Client: Which surface of the chemotaxis protein CheC, from Eubacteriales, does my 68-residue minibinder cover?

Target: MKNFHELNGLELDTLREIGSIGTGNAATALSGMLGGEVRITMPEVRIMGYNEAIDWIGGPEAITAGVLVRLSGEINGIMLSVQQLKFVNLVLEHLVDYKIEDYADLTDMEKSVLVEVGNIMISTFVNALSELAGITIRVTVPCFAVDMQGAILSVPMVEFGGQTDYLMTIGADFIIDQNVVPCRLLLSPDVLSLNFLLKKLGVMDA

Starting binder: MDELFEKTKKELDELFKQLPDYTEEQKDSFIFVFAIKYLKKLKKKGKITEEEVEASLDKIADLFKKAQ

Here is the predicted structure of the unmutated complex.
């Protein structure tokens, strides 16, 4: 049984290909939702420990929004979309002509908008993974929270910290009219699901 | 069926042609977002008020929950 930190270069390149397809489709979906051209940088796919991932998204005390789903079916895990303020304001400005300075200013309707956009982003990545691996993945109704980043990432850490201390990060930037808007997704599969995925993608020959 | 509704629906249909298939449940999120876009167009044209937008969105959200 293989943990995330044991992946070789070929295995990581396969996951990067999934990341590239998923983020490309996410850019297309976002472009359709916002009514303008959205470009995306080449995604960076890394395997990180939980503490490194917290630092990567901006530190444990930074306030952010998170959209979290659980994965079930042929794999189990948690997927998290981190919605930093620039992304939130991109969505709110284009859909509802509104901008916030503080997450506390979000109304229930604005939270609903962010949840559904987050669900679209997550579903787009999950569908790319399902298609390439030839598997069925079910997602739960998303959970939405605004909190310190350390608190948001504690959910997968509590769920899987005794099984694996690592998660996959997918980082890219959306580019809209010269504005750079970060796209940050985190995937924490359980250990059995990681090995199953690698086998289905043809990376593990045994 | 007004022109703004048909235009918005066509935009959504064209978007789905560019993307891999989604499940019907996944499509509900797109429909919600595009309903907001349609209401925004109506408000901009002066056909409904901000209060009517909020009331309409509440009704749409309830319908999506019942249709599950």
């Amino acid at each position: 049984m293989k943990n995330f930190h044991e992946l070789n270069g070929l295995e990581l390149d396969t996951l990067r290909e999934i990341g590239s397809i998923g983020t490309g489709n996410a850019a297309t979906a976002l472009s359709g939702m916002l009514g303008g051209e959205v470009r995306i940088t080449m995604p960076e796919v890394r395997i990180m420990g939980y503490n490194e991932a917290i630092d990567w998204i901006g530190g444990p005390e930074a306030i952010t929004a998170g959209v979290l789903v659980r994965l079930s079916g042929e794999i189990n895990g948690i997927m998290l979309s981190v919605q930093q303020l620039k992304f939130v304001n991109l969505v709110l400005e284009h859909l509802v002509d509104y901008k916030i300075e503080d997450y506390a200013d979000l109304t229930d309707m604005e939270k609903s908008v962010l949840v559904e956009v987050g669900n679209i982003m997550i579903s787009t990545f999950v569908n790319a993974l399902s298609e390439l691996a030839g598997i069925t993945i079910r997602v739960t109704v998303p959970c939405f929270a605004v909190d310190m980043q350390g608190a948001i990432l504690s959910v997968p850490m509590v769920e899987f910290g005794g099984q694996t201390d690592y998660l996959m990060t997918i980082g890219a930037d959306f580019i809209i009219d010269q504005n750079v808007v970060p796209c940050r997704l985190l995937l924490s599969p359980d250990v059995l699901s990681l090995n199953f995925l690698l086998k289905k993608l043809g990376v593990m020959d045994a | 069926m007004d022109e703004l509704f048909e235009k918005t629906k066509k935009e959504l249909d064209e978007l789905f042609k560019q993307l891999p298939d989604y499940t019907e449940e996944q499509k509900d999120s797109f429909i919600f977002v595009f309903a907001i876009k349609y209401l925004k167009k109506l408000k901009k044209k002066g056909k409904i008020t901000e209060e009517e937008v909020e009331a309409s969105l509440d009704k749409i959200a309830d319908l999506f929950k019942k249709a599950q």

Consultant: A mostly helical patch, with target A29, M33, L95, V113 and I120 offering hydrophobic surface beside polar E116, N119 and N127. The binder's second helix lies across it, while its first helix and the following loop reach target N25 to G32. All structures and outcomes here are computed rather than measured. Each variant is compared with the reference, the best design so far.

Client: Will the target be bound less tightly after F34→G and K40→G?

Consultant: Yes, less tightly, by prediction. In the second helix, binder F34 rests on target G32 and M33, while K40 hydrogen-bonds to the target's H94 backbone and forms a salt bridge with D97. The glycines give up these contacts and may loosen the helix, but their effects can't be separated.

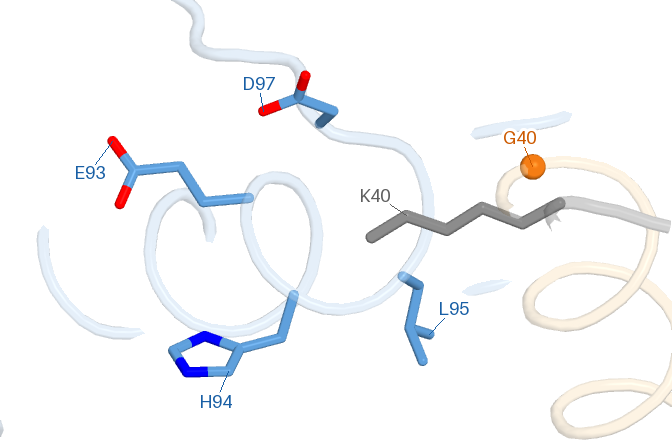
Binder K40→G, old side chain gray and new orange, with target H94, L95 and D97 in blue. Throughout, dashed lines are the polar contacts of just the one model drawn; the text goes by what most predictions agree on, which may be fewer bonds.

Client: I'm deciding whether to order K37→M. Does it bind better or worse?

Consultant: Far worse; predicted binding drops sharply. Binder K37 lies against target M33 and hydrogen-bonds to the backbone of G32 and M33. Methionine can't donate those bonds, which may be why the variant has no reliable placement.

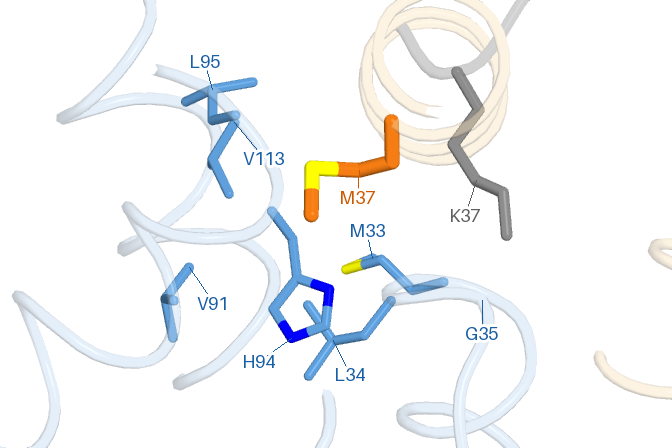
Binder K37→M near target M33, L34 and L95.

Client: Would L15→F, D21→P, K40→S and D58→L together bind weaker or stronger?

Consultant: Weaker, the predictions say. In the reference, binder L15 touches target T28 and G32, D21 makes a backbone hydrogen bond to target N127, K40 pairs with target D97, and D58 grazes target M109. The variant's position is uncertain, so I can't trace the loss to one edit.

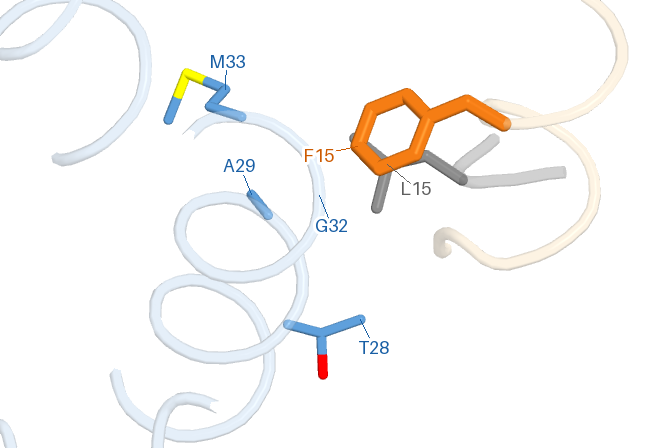
Binder L15→F near target T28, A29 and G32.

Client: Does F32→I loosen binding?

Consultant: Yes, greatly, as modelled. Binder F32 spreads from the second helix over target S112, V113 and E116. With isoleucine no dependable binding geometry emerges; a shorter, branched side chain probably can't replace the flat ring.

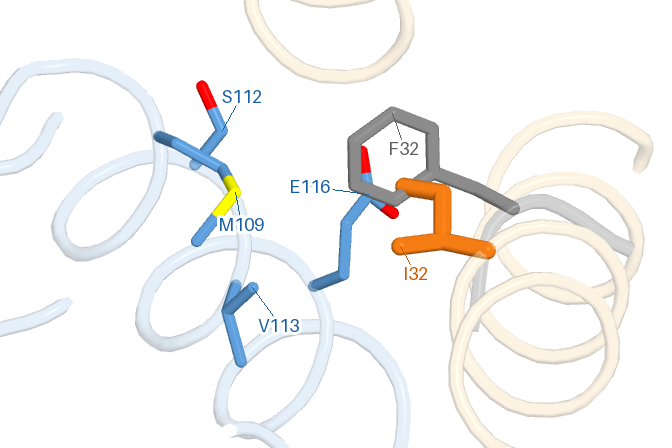
Binder F32→I beside target S112, V113 and E116.

Client: Is F30→Y a better or worse one to order?

Consultant: Much worse, by prediction. Binder F30 sits against target A29 and I120. Tyrosine's hydroxyl may be crowded or lack a partner in that nonpolar spot, though the new complex is too uncertain to tell.

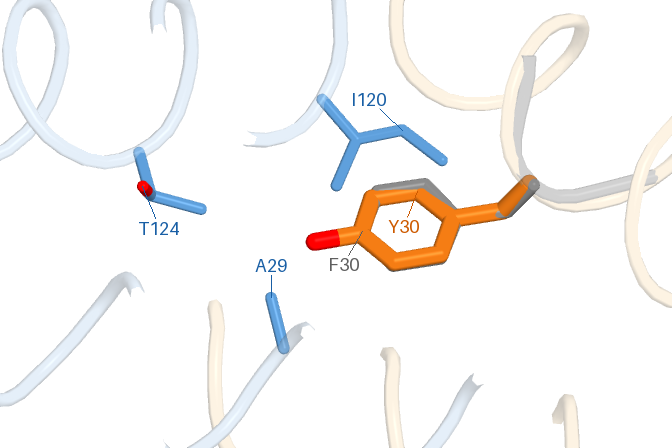
Binder F30→Y with target A29, I120 and T124.

Client: Would S56→N bind weaker than the reference, or stronger?

Consultant: Much stronger, as computed, so it becomes the reference. Neither side chain at this third-helix position steadily touches the target. Elsewhere, binder K44 gains a salt bridge with target D97, K40 meets target V96, and E54 meets target M109. Binder D21, Y22 and I36 lose contacts with target N127, S123 and L95, respectively. The binder may settle differently, but no direct contact explains the gain.

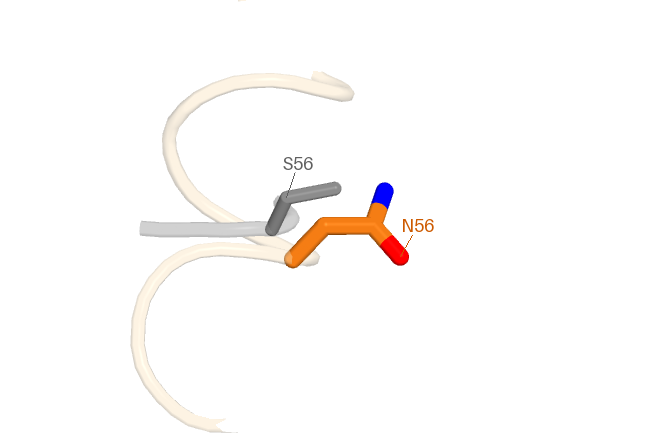
Binder S56→N, with no target residue close enough to draw.

Client: Will the target be held less tightly after D21→G, I36→V, K37→R and A61→L?

Consultant: No, more tightly, by prediction, and all four carry forward. Glycine removes a loop charge near the similarly negative target E131 and makes a backbone hydrogen bond to N127. Binder position 36 shifts from target M109 to V113. Binder R37 keeps lysine's bond to the target M33 backbone and its contact with L95, while position 61 stays off the interface. Less repulsion plausibly helps, but no edit is isolated.

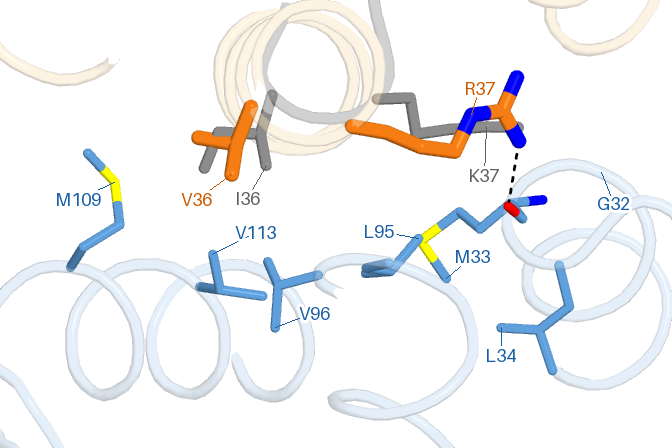
Binder K37→R and I36→V near target M33, L95, M109 and V113.

Client: Suppose I order L15→I, D28→N, K47→I and V53→Y together. Better or worse?

Consultant: Neither; predicted binding is about the same, so the reference stays. Binder I15 keeps target T28 but loses G32, and Y53 trades valine's contact with target M109 for a brush with V96. Binder positions 28 and 47 make no lasting contact. Gains and losses elsewhere may cancel.

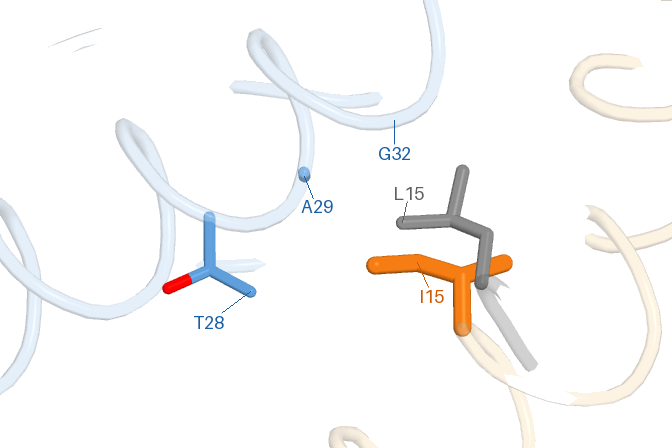
Binder L15→I beside target T28, A29 and G32.

Client: Would F32→S come out weaker or stronger?

Consultant: Weaker is the expectation. Serine still touches target E116 but loses S112 and V113. As with isoleucine, the ring's breadth seems to be missed.

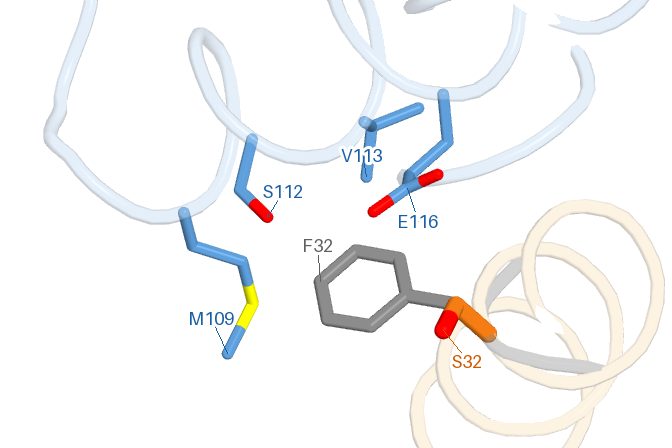
Binder F32→S with target S112, V113 and E116.

Client: Is the target bound less tightly after V33→M?

Consultant: Yes, far less tightly, as modelled. Binder V33 nestles against target M33 and L95. Methionine keeps both and also reaches target V113, E116 and V117. Those extra contacts may reflect crowding in a space suited to valine.

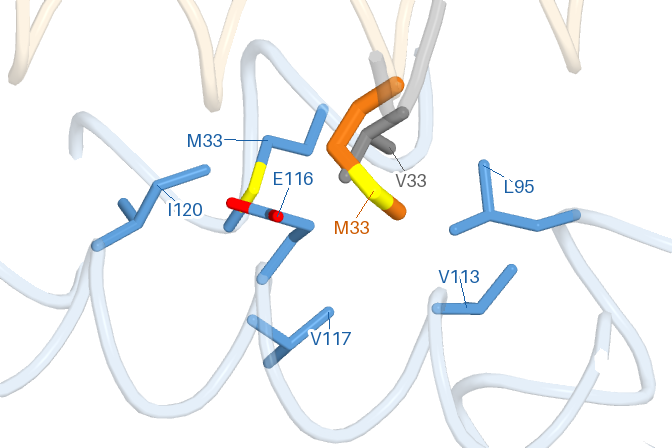
Binder V33→M among target M33, L95, V113, E116 and V117.

Client: I'm considering L19→Y. Does it bind better or worse?

Consultant: Far worse, by prediction. Binder L19, in the loop, covers target N25, T28 and A29. Tyrosine instead hydrogen-bonds to target E131, and binder L15 and Q18 lose target T28. An added polar bond apparently can't repay that lost packing.

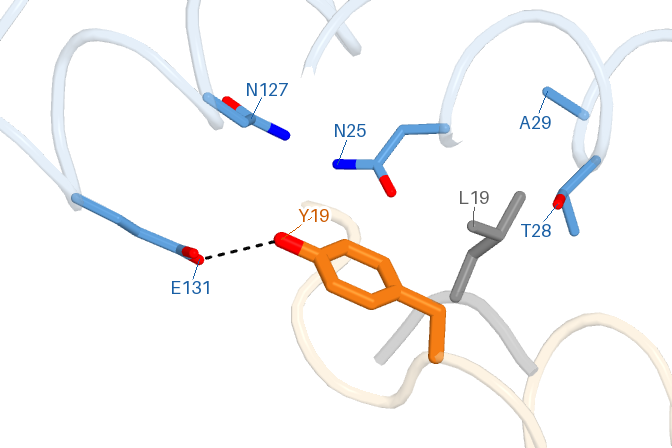
Binder L19→Y with target N25, T28, A29 and E131.

Client: Weaker or stronger with F34→L?

Consultant: Weaker, as computed. Leucine keeps target M33 but misses G32, and binder L15 loses target T28, although binder R37 gains target L34. Hydrophobicity alone seems insufficient: glycine has no side chain, so a ring can lie close against the backbone at target G32.

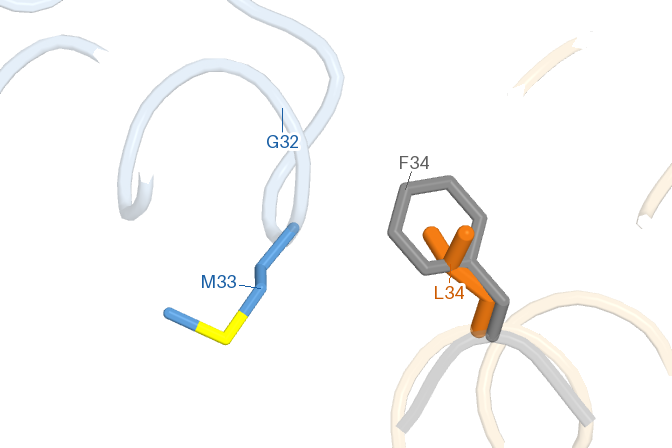
Binder F34→L beside target G32 and M33.

Client: Will K44→H loosen the hold?

Consultant: No, it's predicted to be about equally tight, and the reference keeps lysine. Binder K44 forms a salt bridge with target D97, which histidine hardly reaches. That suggests the bridge contributes little, as is common for exposed charge pairs.

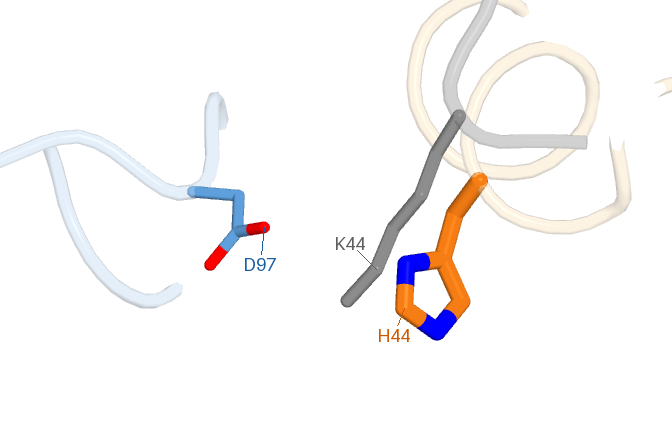
Binder K44→H near target D97.

Client: What about ordering L15→I with D58→E: better or worse?

Consultant: Better; predicted binding improves, and both edits join the reference. In the first helix, isoleucine keeps target G32 and loses T28, while neither residue at binder position 58 steadily meets the target. The contacts don't explain the gain, and neither edit appears alone.

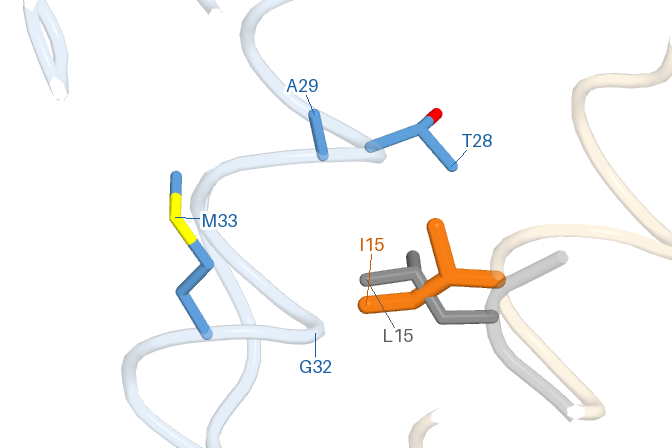
Binder L15→I near target T28, A29, G32 and M33.

Client: Would V33→F bind weaker or stronger?

Consultant: Much weaker, by prediction. Valine's fit against target M33 and L95 gives way to a complex with no trustworthy arrangement. Together with the methionine result, this suggests there is little room here.

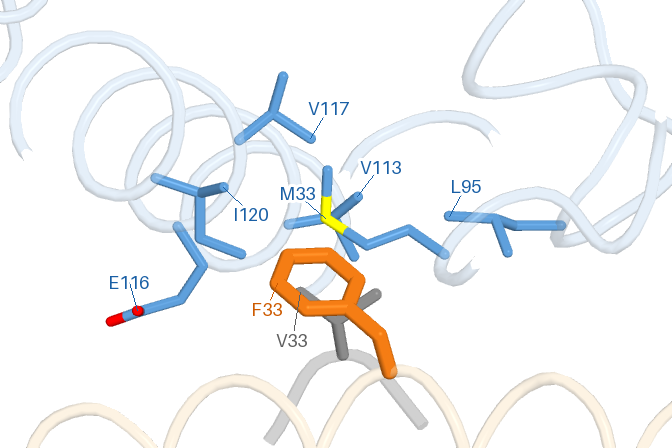
Binder V33→F among target M33, L95, V113 and I120.

Client: Which design is best overall?

Consultant: The one carrying L15→I, D21→G, I36→V, K37→R, S56→N, D58→E and A61→L, predicted to bind far better than the start.

Final binder: MDELFEKTKKELDEIFKQLPGYTEEQKDSFIFVFAVRYLKKLKKKGKITEEEVEANLEKILDLFKKAQ

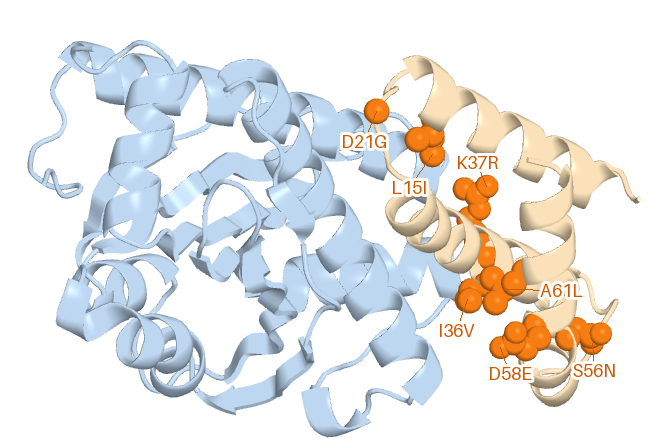
The final complex, target pale blue and binder pale orange, with side chains that differ from the start as orange spheres.

Client: So what does this target want from a binder?

Consultant: The predictions favor closely fitted hydrophobic side chains on the binder: phenylalanine at 30, 32 and 34, a small valine at 33, and leucine at 19 against target N25, T28 and A29. They also favor a long hydrogen-bond donor at 37, lysine or arginine, reaching the target backbone around M33. Binder Y22, Q26 and S29 supply hydrogen bonds to target T124, N127, E116 and N119, though no variant tests them.

Keep binder N56, despite its lack of direct contact; position 44 appears more forgiving. Avoid extra bulk at 33, tyrosine at 19 or 30, smaller replacements for the rings at 32 and 34, and loss of the donor at 37.